# Mutating a minibinder against an Ottowia PsbP protein

The target was the PsbP C-terminal domain-containing protein from Ottowia, possibly just one domain of it.

Target sequence: MARSVRRWRAVALWLSACLATAAFAAAPSVPATATFVDKASGVTYDYPASFKLDPEFHGSPVMIGVSDSSMEKGDISFRFLTDPALVPKVDSAADAEQLGAALRARLDAFLRRAQFQRMGSTQLLGRPAADVVYRHILNVASGRPLQLRLVATVIGGKTYFLRCSYPADLAAEYDAVCDAIRDSARLR

Starting minibinder: RRRRRRRRRRGDRSSSEREEDFILLIREEFDELRREYRERHPGVSESEVRKPVAFAFRIFYDPYFYDF

This is the structural model for those sequences.
Amino acid sequence: MARSVRRWRAVALWLSACLATAAFAAAPSVPATATFVDKASGVTYDYPASFKLDPEFHGSPVMIGVSDSSMEKGDISFRFLTDPALVPKVDSAADAEQLGAALRARLDAFLRRAQFQRMGSTQLLGRPAADVVYRHILNVASGRPLQLRLVATVIGGKTYFLRCSYPADLAAEYDAVCDAIRDSARLR
Amino acid sequence: RRRRRRRRRRGDRSSSEREEDFILLIREEFDELRREYRERHPGVSESEVRKPVAFAFRIFYDPYFYDF
Repeated sequence: MARSVRRWRAVALWLSACLATAAFAAAPSVPATATFVDKASGVTYDYPASFKLDPEFHGSPVMIGVSDSSMEKGDISFRFLTDPALVPKVDSAADAEQLGAALRARLDAFLRRAQFQRMGSTQLLGRPAADVVYRHILNVASGRPLQLRLVATVIGGKTYFLRCSYPADLAAEYDAVCDAIRDSARLR
Repeated sequence: RRRRRRRRRRGDRSSSEREEDFILLIREEFDELRREYRERHPGVSESEVRKPVAFAFRIFYDPYFYDF
């Protein structure tokens, strides 16, 4: 008779653990996003709804209410830019590497302001893209070391850049935001 | 009740003064980039300096002052 009671208790504990796990798994976990239509670049993208668009940055989303009173306006920013084509085309990962090299040729000369960290290739606007990362040595506003990440491709004679900038010590968090914006971005 | 409006306008001046101080700081950064570029490219003319420096400035710094 004691064995039956112990098996019943074990089953009850197991079911309670499963119910607790199921309750945690059932909790809503999808972050809210908002959509921004950037008229200057022609790019539409999705960003965390907790961000605020700061009109002083030409509509680029900027996080408001940073965790640290040393944060300044513009320490955390994400936006698209365009420029004339830096390379003839980007149709492959090899072309994306050439675009990355072309970006570095223009930026590496400024060693007092930024130091190259790494580059690779990714996708942007449904195309192969350069993914180039710098350590920005000094932010003008706050003086905090920043990570500057450029994701770029060439479409129709234009270079499109997603520019992501955030404190270097927060890069793990804001690389994920940069990736999400990259993956949501489209031309319309 | 026009005094309230004029006091609001005086308060807004300190925000404008902070923005102008930031603009001057940004222009000092642009001049530093010009000096750095000339150090690395001796013999370039002023007209040859502005374009590469403007490109780098737009990428490195917040594009708040796009028209430098």

All structures and effects on binding here are computed estimates, presumably reasonable but never measured.

Trial 1. With R58K/Y61Q/Y66S, predicted affinity decreased sharply. Binder Lys58 kept arginine's salt bridge to target Asp83, and position 66 remained peripheral. Gln61, however, gave up the tyrosine's packing against target His136 and Val140 and its hydrogen bond to Arg113. The binder shifted, plausibly because that ring had helped seat it.

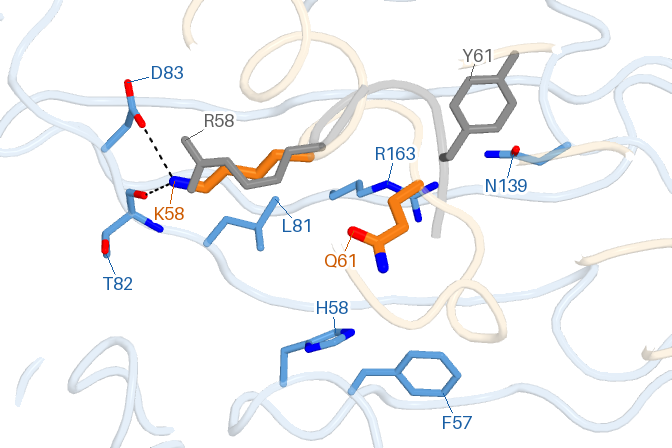
Y61Q and R58K near target Thr82, Asp83 and Arg163, with old side chains gray, new ones orange and target residues blue. Dashes in these pictures mark polar contacts in a single prediction; some don't hold up in repeat predictions, and the text doesn't count them.

Trial 2. I26Y/L33I/E36Y was predicted to be severely damaging. In the parent (the best design so far), these first-helix positions touched target Val140, Phe110, Arg112 and Arg113. The variant could not be placed reliably, so crowding by the tyrosines is only a guess.

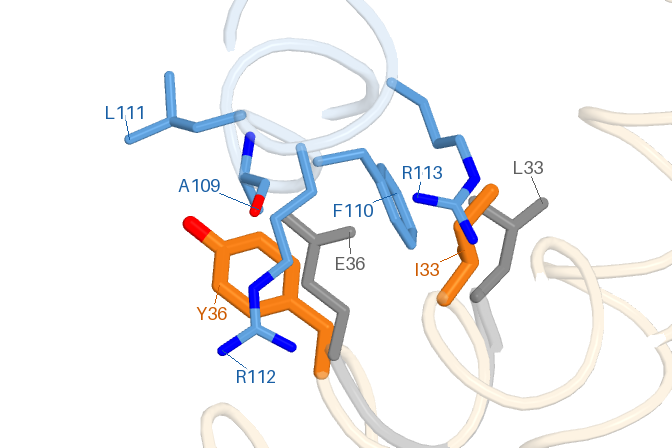
E36Y and L33I, overlaid on the parent's pose, beside target Phe110, Arg112 and Arg113.

Trial 3. L25F/F60V/P63M reduced predicted binding. On the binder's second helix, Val60 reached target Leu111 but lost phenylalanine's contacts with Leu107, Phe110, Arg113 and Ala114. The pose moved, and new contacts from binder Phe25 to target Asn139 and binder Met63 to target His58 apparently did not compensate.

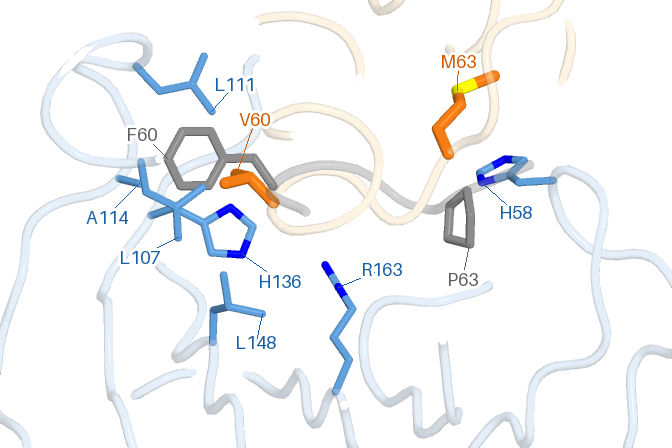
F60V and P63M with target His58, Leu107, Leu111 and His136.

Trial 4. The modelled interface deteriorated badly with F22V/F55W/F60D, leaving no trustworthy pose. The parent's Phe22 had touched target Val140, while its Phe55 and Phe60 both met target Leu107. Burying a charged aspartate among hydrophobic residues is a likely cost, though the other mutations may have contributed.

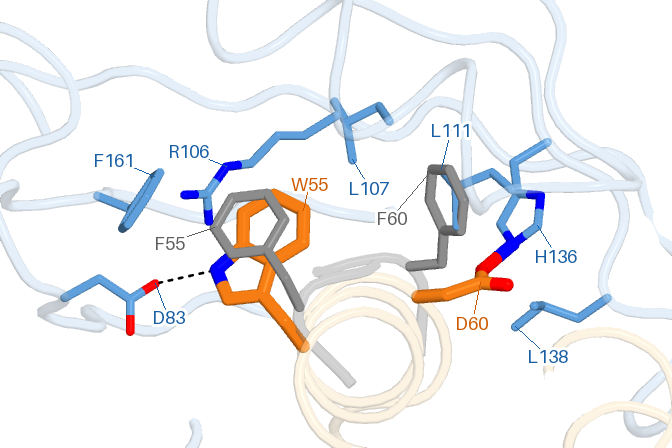
F60D and F55W with target Leu107, His136 and Phe161.

Trial 5. Predicted affinity decreased with L25W/E36W/R40M. Binder Trp36 still leaned on target Arg112 but lost glutamate's hydrogen bonds to the Leu111 and Arg112 backbone, which an indole is poorly suited to replace. Binder Met40 let go of target Ala109, while Trp25 added a contact with target Asn139.

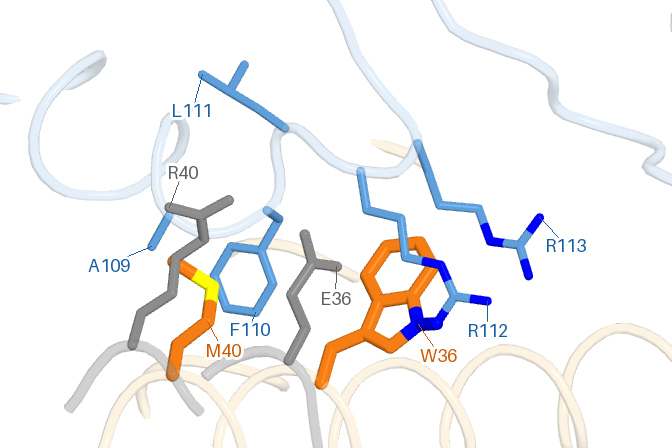
E36W and R40M beside target Ala109, Leu111 and Arg112.

Trial 6. L25M/P52L/P63E improved the modelled interface and became the parent. Where the binder's loop proline had made no lasting contact, Glu63 formed a salt bridge with target Arg163 and a hydrogen bond with Ser77. Binder Leu52 settled onto target Phe110, which proline had only grazed, while Met25 left target Val140. Either the charge pairing or the added packing could explain the gain.

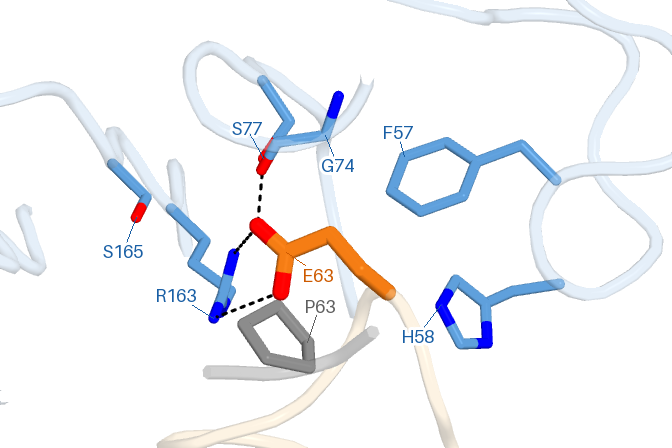
P63E near target Phe57, Ser77 and Arg163, with the earlier binder overlaid on the new pose.

Trial 7. Predicted binding was greatly reduced by F22M/F55L/Y61E. Binder Met22 detached from the target's Leu138–Val140 loop, Leu55 no longer reached target Arg106 or Leu107, and Glu61 traded target Leu138 for His58. Three aromatic rings went at once, so none could be singled out.

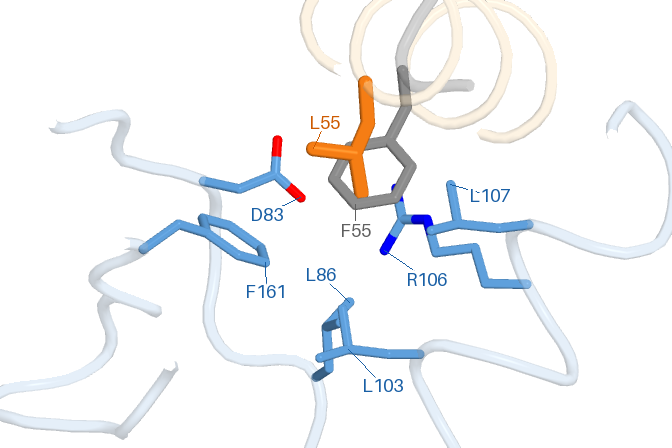
F55L among target Asp83, Arg106, Leu107 and Phe161.

Trial 8. R6Y/F22L/E63T caused a steep decrease in predicted affinity. Binder Thr63 lost the links to target Ser77 and Arg163, and Leu22 merely brushed the target loop that phenylalanine had covered. Position 6 stayed off the interface, suggesting that the other two mutations mattered more.

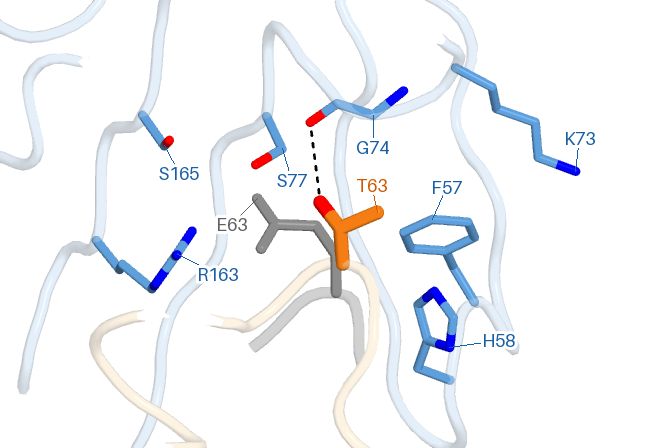
E63T with target Phe57, His58, Ser77 and Arg163.

Trial 9. L33A/V53A/F60G was predicted to be advantageous and was carried forward. Both alanines still touched target Phe110. Binder Gly60 surrendered extensive packing and made a backbone hydrogen bond to target His136. Meanwhile binder Phe30 reached target Phe110 and Leu111, and binder Tyr61 also met Leu111. The smaller side chains may have made room for these rings.

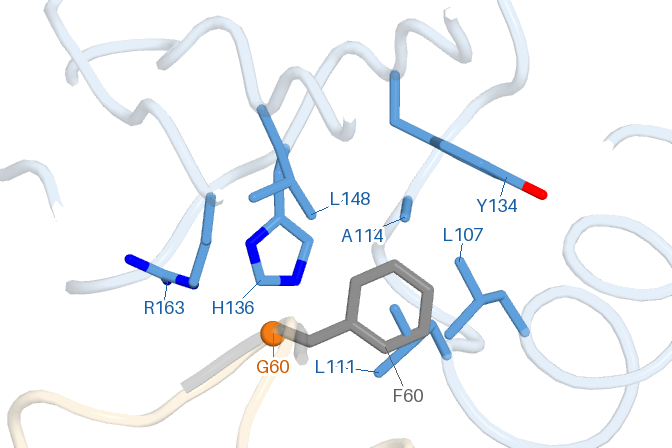
F60G among target Leu107, Leu111, His136 and Leu148.

Trial 10. R9K/E29D/I59L left predicted binding essentially unchanged, so the parent stayed. Binder Asp29 preserved the salt bridge to target Arg113, and Leu59 kept isoleucine's contacts with target Leu107 and Leu150 while adding Phe161. Position 9 remained uninvolved. Each mutation conserved its side chain's chemistry.

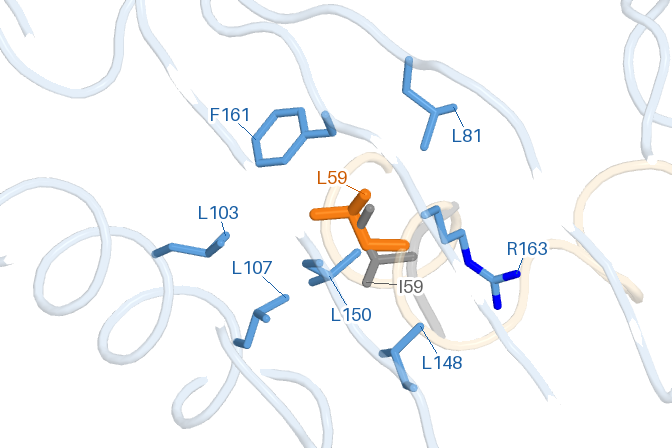
I59L among target Leu107, Leu150 and Phe161.

Trial 11. F22Y/F30Y/A53G was predicted to be tolerated, without displacing the parent. Binder Tyr22 stayed against target Leu138, but Tyr30 disengaged and Gly53 hardly reached target Phe110. The binder's Phe57 picked up target Phe110 and Leu111, perhaps offsetting those losses.

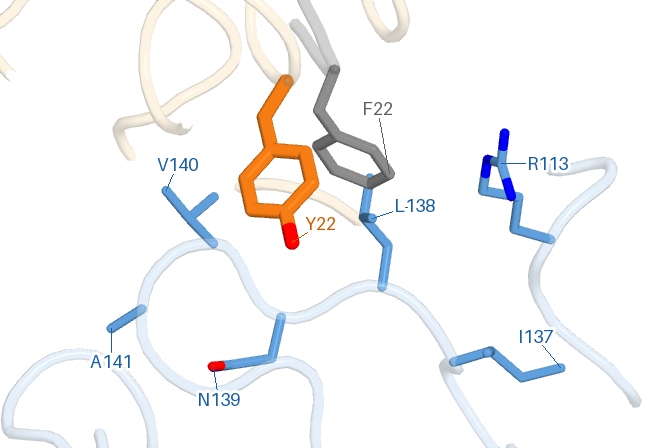
F22Y beside target Leu138, Asn139 and Val140.

Trial 12. The modelled interface held about level with E29Q/E32H/F65E, which was not kept. Binder positions 29 and 32 lost their salt bridges to target Arg113 and Arg112, although Gln29 found a hydrogen bond to the target's Phe110 backbone. Position 65 remained marginal. Those charge pairs therefore seemed dispensable.

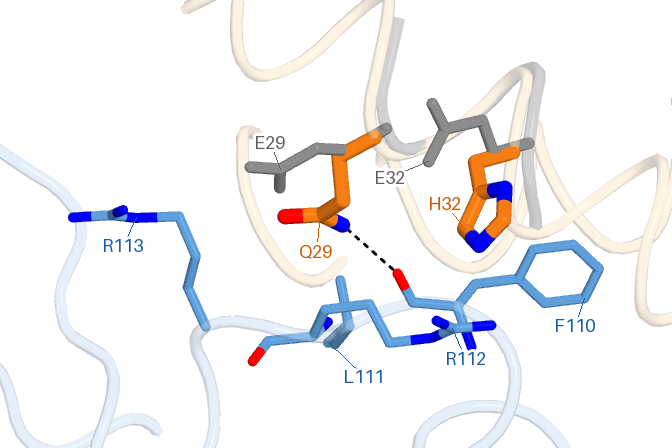
E29Q and E32H near target Phe110, Arg112 and Arg113.

Trial 13. Predicted affinity hardly moved with F22L/I59L/G60F, and the parent remained. Binder Leu22 held target Leu138 and Val140, while Leu59 exchanged target Leu107 for Phe161. The restored Phe60 packed around target Leu111 and Leu148, but binder Phe30 lost its contacts, suggesting two comparable ways to cover this patch.

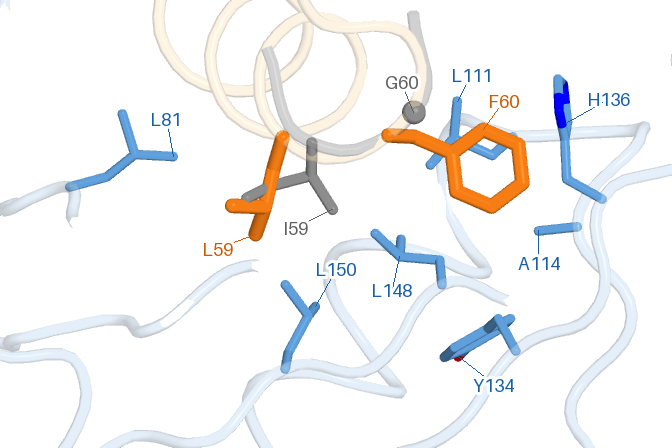
G60F and I59L with target Leu111, His136, Leu148 and Leu150.

Trial 14. S15E/F55S/I59L made little difference to predicted binding and was not adopted. Binder Ser55 replaced ring packing against target Leu103 and Phe161 with hydrogen bonds to Asp83 and Arg106, while binder Leu59 reached Phe161. Binder Glu15 sat near target Glu72, where repulsion may have cancelled some benefit.

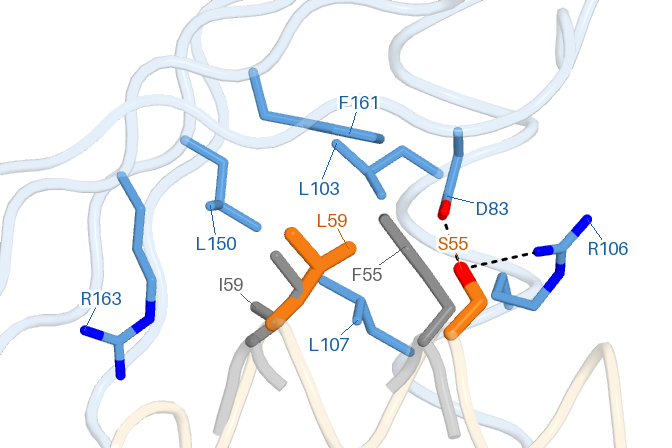
I59L and F55S with target Asp83, Arg106, Leu150 and Phe161.

Trial 15. M25S/E29D/E63Q was predicted to be roughly neutral, leaving the parent in place. Binder Ser25 swapped packing on target Arg113 for hydrogen bonds, and Asp29 kept its salt bridge there. Binder Gln63 lost the links to target Ser77 and Arg163, so these appeared unnecessary in this setting.

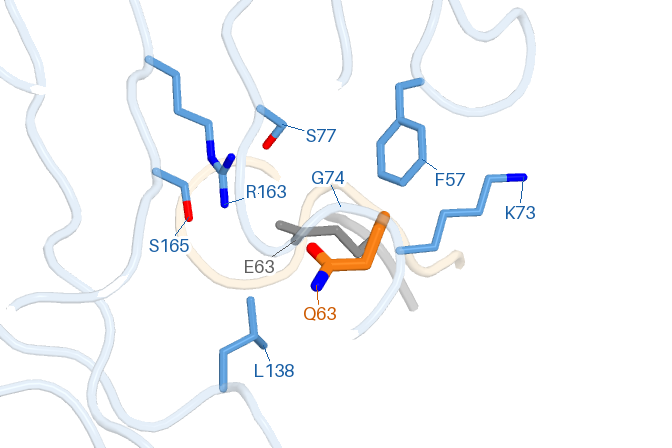
E63Q near target Phe57, Ser77 and Arg163.

Trial 16. With E29D/F55S/D62S, predicted affinity increased, and all three were kept. Binder Ser55 again hydrogen-bonded to target Asp83 and Arg106, Asp29 added packing on target Arg112 and Arg113, and Ser62 replaced a salt bridge to target Arg79 with a hydrogen bond. Binder Phe57 took over from Phe30 against target Phe110 and Leu111. Only D62S had not appeared in a neutral trial, but it was never tested alone, so the gain may belong to the combination.

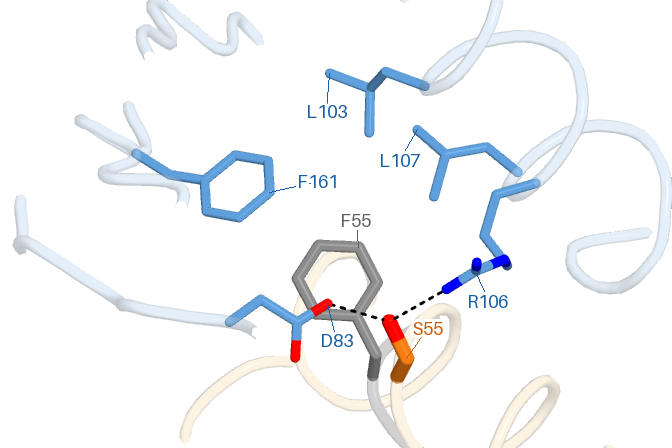
F55S among target Asp83, Arg106 and Phe161.

The design from trial 16 was the best overall, with predicted binding greatly improved over the start. It combined the mutations of trials 6, 9 and 16.

Final minibinder: RRRRRRRRRRGDRSSSEREEDFILMIREDFDEARREYRERHPGVSESEVRKLAASAFRIGYSEYFYDF

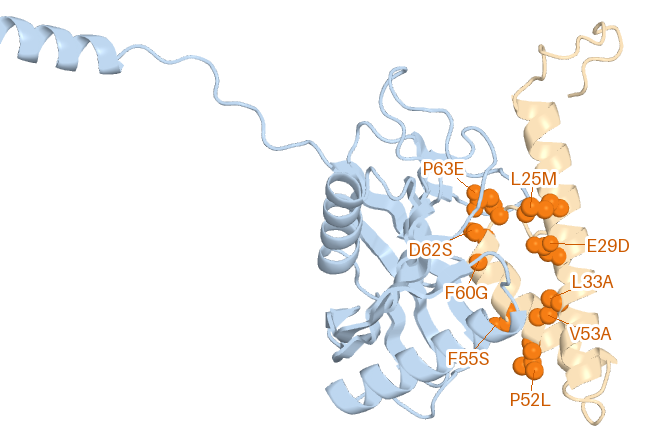
The final complex, with the target pale blue, the binder pale orange and mutated side chains as orange spheres.

The predictions favored hydrophobic cover for target Phe110, Leu111 and their neighbors. The binder supplied it through Tyr37, Leu52, Phe57 and Tyr61, with small residues at 33, 53 and 60, although phenylalanine at 60 could also fit. Isoleucine or leucine at binder position 59 suited target Leu150, and a sizeable side chain at 22, phenylalanine here, covered the target's Leu138 loop.

Around that core, the predictions favored polar partners: binder Ser55 and Arg58 for target Asp83, binder Asp29 for target Arg113, and binder Ser62 for target Arg79. Individual salt bridges seemed negotiable, and even binder Glu63 ended up simply packing against target Phe57 and Val62. The changes to avoid, each seen only alongside others, were a charge at binder position 60, a bulky aromatic at 36, and glutamine or glutamate in place of the ring at 61.